# Designing a minibinder against dTDP-4-dehydrorhamnose reductase

The target is dTDP-4-dehydrorhamnose reductase from Actinomycetes, possibly a single domain of it.

Target sequence: MVHAAALHAPHVGQVDDREFHAVNVGATEALLEEAERVGVRRIVYISSTSVYGHALIPTDQAVWVDEGLEPRPRDIYDETKLAAERLIASAAATSAVLRIARCFPEPPPVLATHLLHRAVGLTDVAAAITRLAERDTTTGTFNIAGPYPFTRADCPALHHDAASVIAERLPDVAAAFHARHWPLPQSLDRVYDSSAAATAFGYRPLYGIHQMLRTRGNGPESAQLV

Starting minibinder: DDDDDDDEEMLQRFFELLLLIVIRGDESAIEELEELIEEDAARAAANGTSPSSSPDILIIVFFPPDVDFVATPPRGIKVIVKSLR

Predicted complex (target, then binder):
Amino acid sequence: MVHAAALHAPHVGQVDDREFHAVNVGATEALLEEAERVGVRRIVYISSTSVYGHALIPTDQAVWVDEGLEPRPRDIYDETKLAAERLIASAAATSAVLRIARCFPEPPPVLATHLLHRAVGLTDVAAAITRLAERDTTTGTFNIAGPYPFTRADCPALHHDAASVIAERLPDVAAAFHARHWPLPQSLDRVYDSSAAATAFGYRPLYGIHQMLRTRGNGPESAQLV
Amino acid sequence: DDDDDDDEEMLQRFFELLLLIVIRGDESAIEELEELIEEDAARAAANGTSPSSSPDILIIVFFPPDVDFVATPPRGIKVIVKSLR
């Protein structure tokens, strides 16, 4: 039986942060209790890289963001997401937590910059979920991000002179930015690392800056899946 | 072999449409998702199989309010979109 819920639900009213957190944590606990009662064996939770919060602010180099980075949530929404992650990780069912990178629609020059270090294609997120649905023994917390051209060793230069790193590493991309009158970023603050997902369940992101620059209107993928 | 590839492609398309609806608010993806679900159900009926009444797999999505969504793709997967309340 398939149920389609309403696309729009009533907004949460003006509640204080403590009530908001308690209600959503309680709802997560109730969901996990029901899942156990009905015999759910596998849980996949879609979280966000936003939970890293203040940990994403560089001091003297771009932050290399792997799952060992301690989250420092900035607001009650990210605190609540992190609390739900911990509840789901403690469930009796095997659980995987996916911290997905940014995948909202954006103006082309903003999206192109974000695809270098902090965005992910929706098709890559869907592929990660599909692989986890088929591999029901994988557990852990995983960043799900795009295919970026940088290594951890680039982080000082990415903070101080990202434009030079991009021009050296990807001269064709730098030329494409110039041709479109898009400024190269002078500084990048973070790079998300998805190598744990690659190791654990073969996650291999396919949608990056080169695919975006070759955008197709009628290809097998919708342009909106970026 | 070929049937397995078709099932994986259908499951991936299901999640692509789900993410378009949930993350991007793309209401036009709802009709395509409903058609995909109907296609899967018709295929299951033609093969003489029924969906499981108990899900083996639960997918929880934690995103901004105003979207509550429950769907059951192939393979006994139940998707629950958890809106912030």

All structures and changes in binding described here come from prediction, not measurement.

## Step 1: S52D, F62E, F63A

Together, these mutations are expected to make a stronger binder. In the binder's first strand, E62 packs against target Y45 as the phenylalanine did, and its carboxylate adds a hydrogen bond to that tyrosine. In the following loop, A63 gives up contacts with target I46 and I100, while loop position 52 has no lasting contact before or after. The new hydrogen bond may help, but no mutation is tested alone. All three enter the working design.

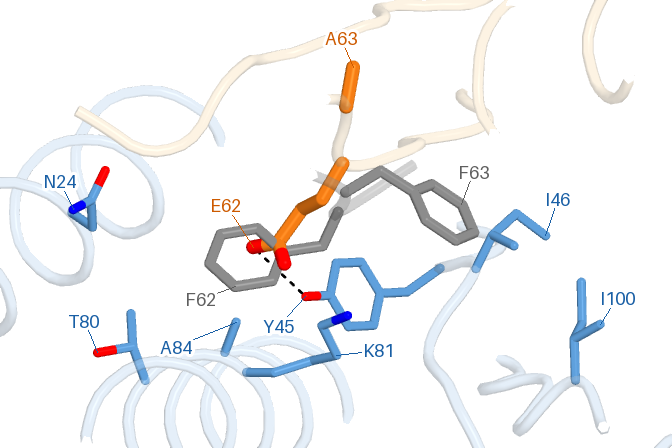
F62E and F63A near target Y45, I46 and I100, with old side chains gray, new ones orange and target residues blue. Only one of the repeated predictions is pictured each time, with dashes for its possible hydrogen bonds; the description keeps to bonds found in a majority of the models.

## Step 2: R24W

With R24W, the design is expected to be a weaker binder. Like arginine, tryptophan at this first-helix position hydrogen-bonds to the backbone of target C103 and lies against target P105 and L122. The binder shifts, however, suggesting that the rigid ring fits less easily than a flexible chain. R24 stays.

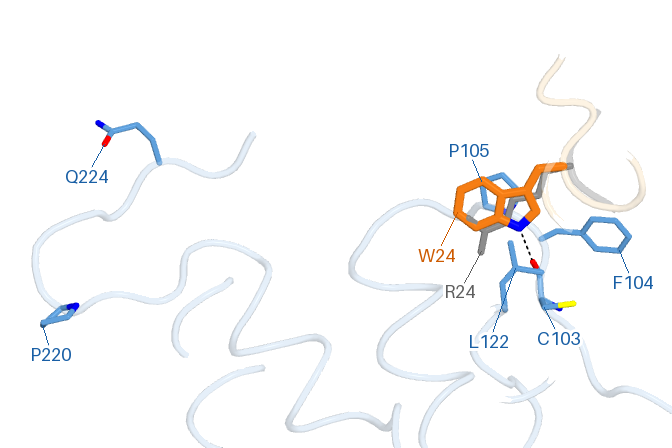
R24W beside target C103, F104, P105 and L122.

## Step 3: R75F

A weaker binder is expected from R75F. The binder's loop arginine only grazes target E134, and phenylalanine finds no stable partner. Losing a positive charge near that glutamate may explain the cost, so R75 is retained.

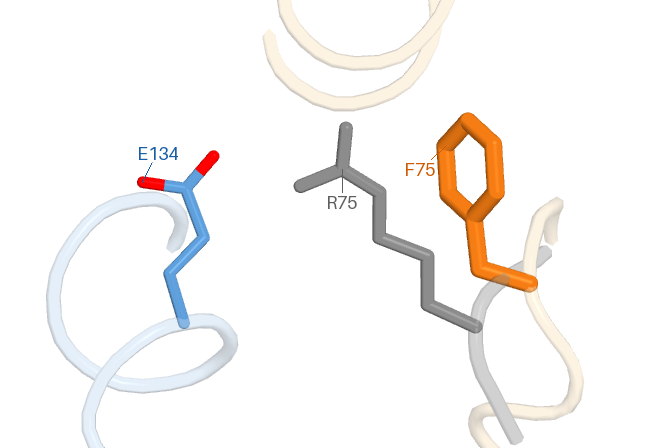
R75F near target E134.

## Step 4: L11I, R24A, G25D

This combination is expected to bind much more weakly. In the binder's first helix, I11 sits more firmly on target T130, but A24 loses the hydrogen bond to target C103 and the contact with L122, keeping only P105. Loop position 25 makes no lasting contact either way. Shortening R24 is a plausible cause, though replacing a flexible glycine could also strain the loop. None is kept.

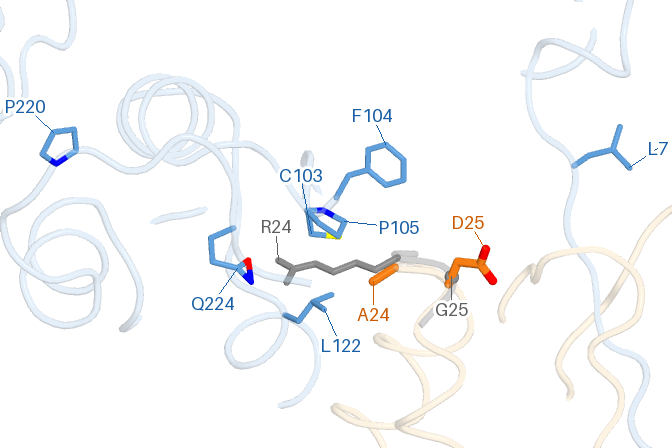
R24A and G25D, with target L7, C103, P105 and L122.

## Step 5: L33E

L33E is expected to yield a far weaker binder. The leucine, in the binder's second helix, rests against target V2; with glutamate, no reliable bound arrangement emerges. One small contact hardly explains so much, so L33 may also support the binder's fold. It stays.

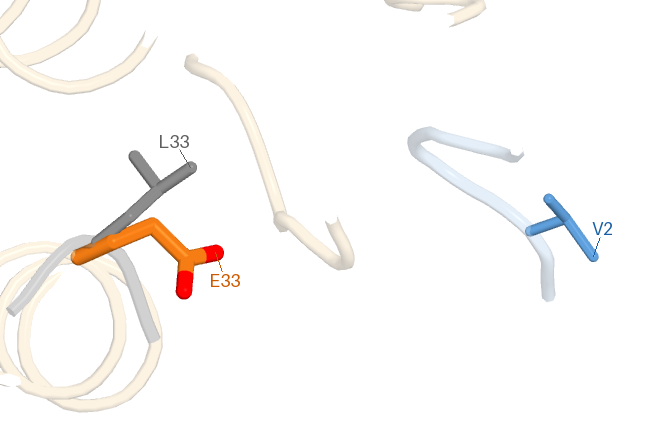
L33E near target V2.

## Step 6: E27H

Predicted binding is essentially unchanged by E27H. Neither side chain at this second-helix position touches the target consistently. New contacts elsewhere, including binder L84 with target Y77, bring no net benefit, and the working design keeps E27.

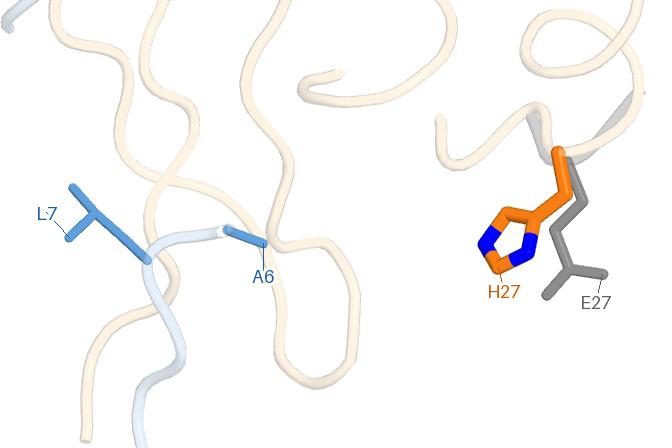
E27H near target A6 and L7.

## Step 7: L33Q

Glutamine at position 33 is expected to make a much weaker binder. The contact with target V2 disappears, and farther away binder L84 leaves target F20 and binder R85 loses its backbone hydrogen bond to target N24. Because neutral glutamine fares poorly as well as glutamate, the likely problem is the loss of a hydrophobic side chain rather than charge alone. L33 remains.

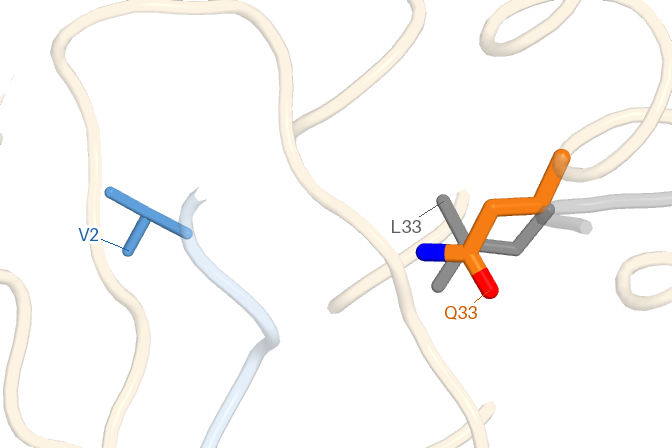
L33Q near target V2.

## Step 8: F15W, D66N, L84T

The expected result is a much weaker binder. W15, in the binder's first helix, keeps the phenylalanine's contacts with target A126, I129 and T130. In the loops, N66 loses the contact with target H8, and the smaller, more polar T84 only brushes target F20 and N24, where leucine packed. The binder also shifts, pulling its E16 off target T123 and A126. Either added bulk or lost packing could be responsible, and the set is dropped.

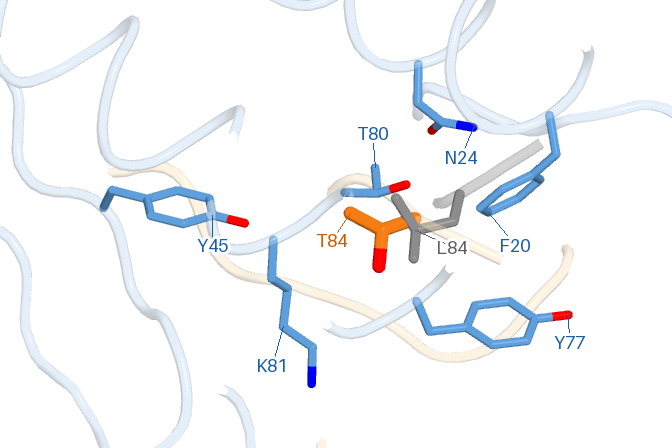
L84T near target F20, N24 and Y77.

## Step 9: E16I, I21K, I59L

These mutations are expected to weaken binding greatly. In the working design, first-helix E16 lies against target T123, A126 and L225, I21 has no lasting target contact, and first-strand I59 packs against target I46. The mutant has no dependable bound arrangement, so new contacts cannot be read. Lysine might disturb the binder's own packing, and leucine favors strands less than isoleucine, but the cause is unresolved. All three are discarded.

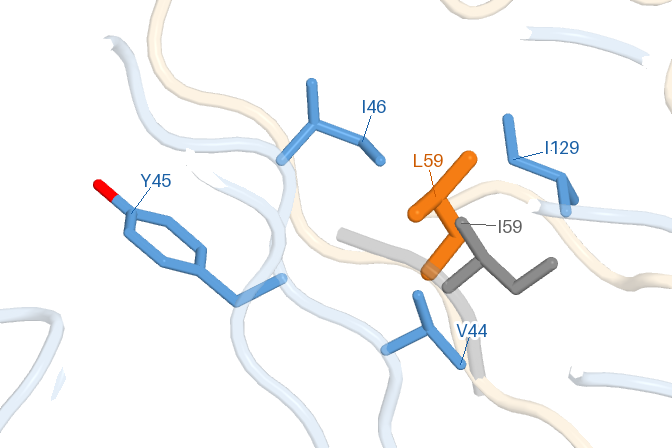
I59L beside target V44, Y45, I46 and I129.

## Step 10: E8R, I23L, F69M

This variant is expected to be a weaker binder. In the binder's first helix, R8 turns a like-charge encounter with target E134 into a salt bridge, but L23 only skims target C103 and F104, where isoleucine packed. In the second strand, M69 trades contact with target V2 for glancing ones nearby. Binder Q12 also loses its hydrogen bond to target A127. These losses seem to outweigh the better charge pairing, and the working design stands.

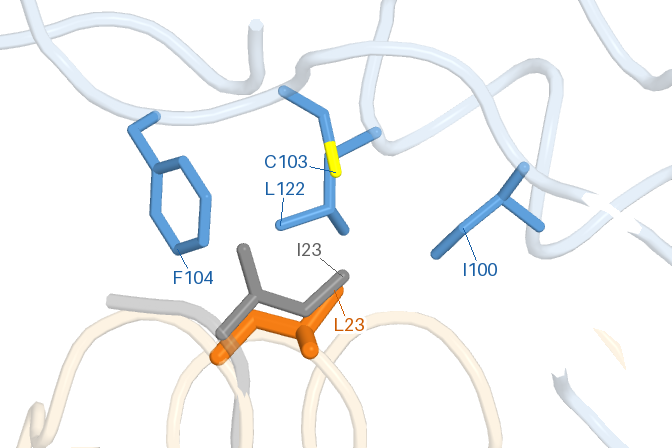
I23L beside target I100, C103, F104 and L122.

## Step 11: K82R

K82R is expected to give a stronger binder. The lysine, in the binder's third strand, barely reaches target N24 and T28, whereas arginine hydrogen-bonds to T28. The charge is unchanged, so the gain probably comes from the guanidinium group's longer reach and additional hydrogen-bond donors. R82 joins the working design.

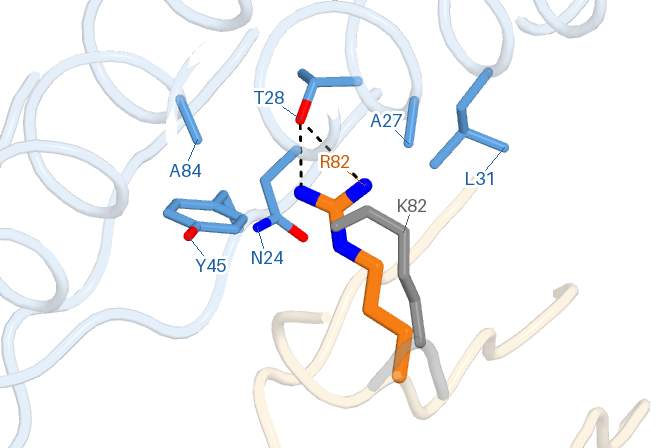
K82R near target N24, T28 and L31.

## Step 12: R24W, R75F, I80V

Against the updated working design, this trio is expected to bind more weakly. Binder W24 keeps the hydrogen bond to target C103 but loses contact with F104. Binder F75 cannot form the salt bridge that R75 now makes with target E134. In the third strand, V80 still packs against target L31. The first two mutations were each unfavorable alone, so valine's effect is unclear. None is adopted.

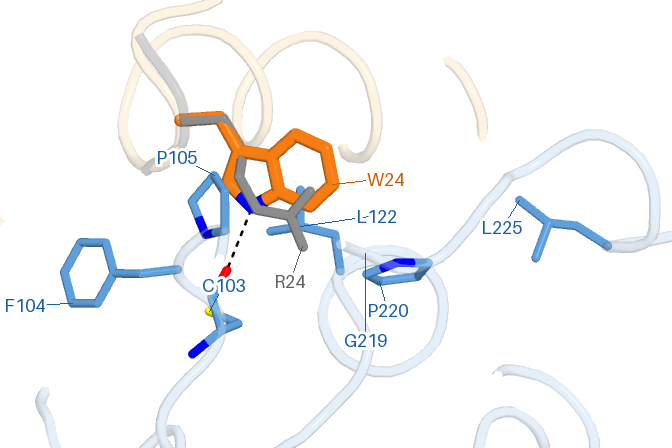
R24W beside target C103, F104, P105 and L122.

## Step 13: E8R, I23L, I77V

A far weaker binder is expected here. Binder R8 again pairs with target E134, and L23 again sits loosely at target C103 and F104. In the third strand, V77 loses a faint contact with target A133. The first strand also loses packing, at binder L58 with target V40 and binder I59 with target I46. Shortening I77 may loosen the binder's sheet, though the mutations cannot be separated. The set is rejected.

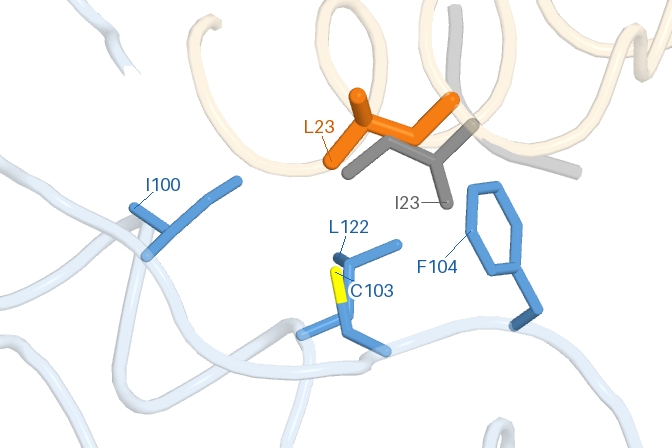
I23L with target I100, C103, F104 and L122.

## Step 14: R75F

On its own in the updated design, R75F is expected to make a weaker binder. The salt bridge to target E134 vanishes with nothing in its place, and binder Q12 and I59 lose contacts with target A127 and V44, respectively. As in step 3, a positive charge appears to suit this loop better than an aromatic ring. R75 stays.

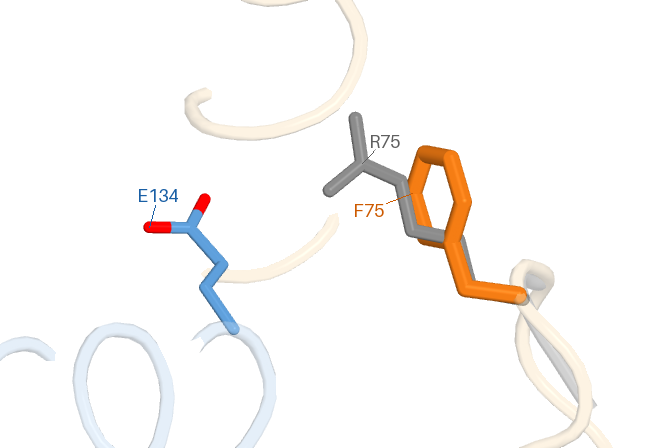
R75F and target E134.

## Step 15: Q12W, I23M, D68V

With these mutations, the design is expected to be a much weaker binder. In the binder's first helix, W12 keeps the backbone hydrogen bond to target T123 but loses the one to A127; its ring has one donor hydrogen where glutamine's amide has two. M23 makes only light contact with target C103 and F104. Loop residue V68 gains packing against target L7, which evidently does not compensate. None is carried forward.

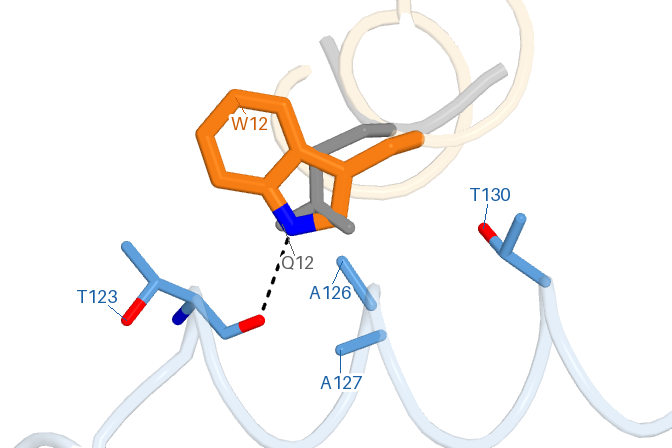
Q12W beside target T123, A126, A127 and T130.

## The resulting design

The best design is that of step 11, carrying S52D, F62E, F63A and K82R. It is expected to be a far stronger binder than the starting design.

Final sequence: DDDDDDDEEMLQRFFELLLLIVIRGDESAIEELEELIEEDAARAAANGTSPDSSPDILIIVEAPPDVDFVATPPRGIKVIVRSLR

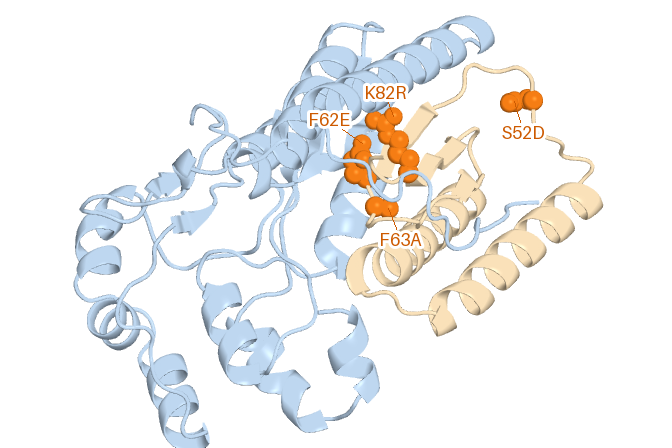
The final complex, with the target pale blue, the binder pale orange and side chains that differ from the start as orange spheres.

## What this target wants from a binder

The predictions favor a binder strand, residues 56–62, that pairs through its backbone with target R41, R42, V44 and I46. Hydrophobic side chains at binder positions 57–61 pack along it, and E62 offers target Y45 a hydrogen bond. Nearby, binder I80 and L84 cover target L31 and F20, and arginine at 82 reaches target T28, the only gain traced to a single mutation.

The binder's first helix supplies the other main surface. Hydrophobic F15, L19 and L20 lie along the target helix spanning L122–T130, while Q12 hydrogen-bonds to its backbone. Binder I23 and R24 meet the target's C103–P105 loop, and binder R75 provides a positive charge opposite target E134.

The predictions disfavor polar residues at binder position 33, tryptophan at 24 and phenylalanine at 75. Replacing I23 or shrinking R24 or L84 also looks risky, although those changes appear only in combinations. A new salt bridge or hydrophobic contact is not expected to pay off when existing packing and hydrogen bonds are lost with it.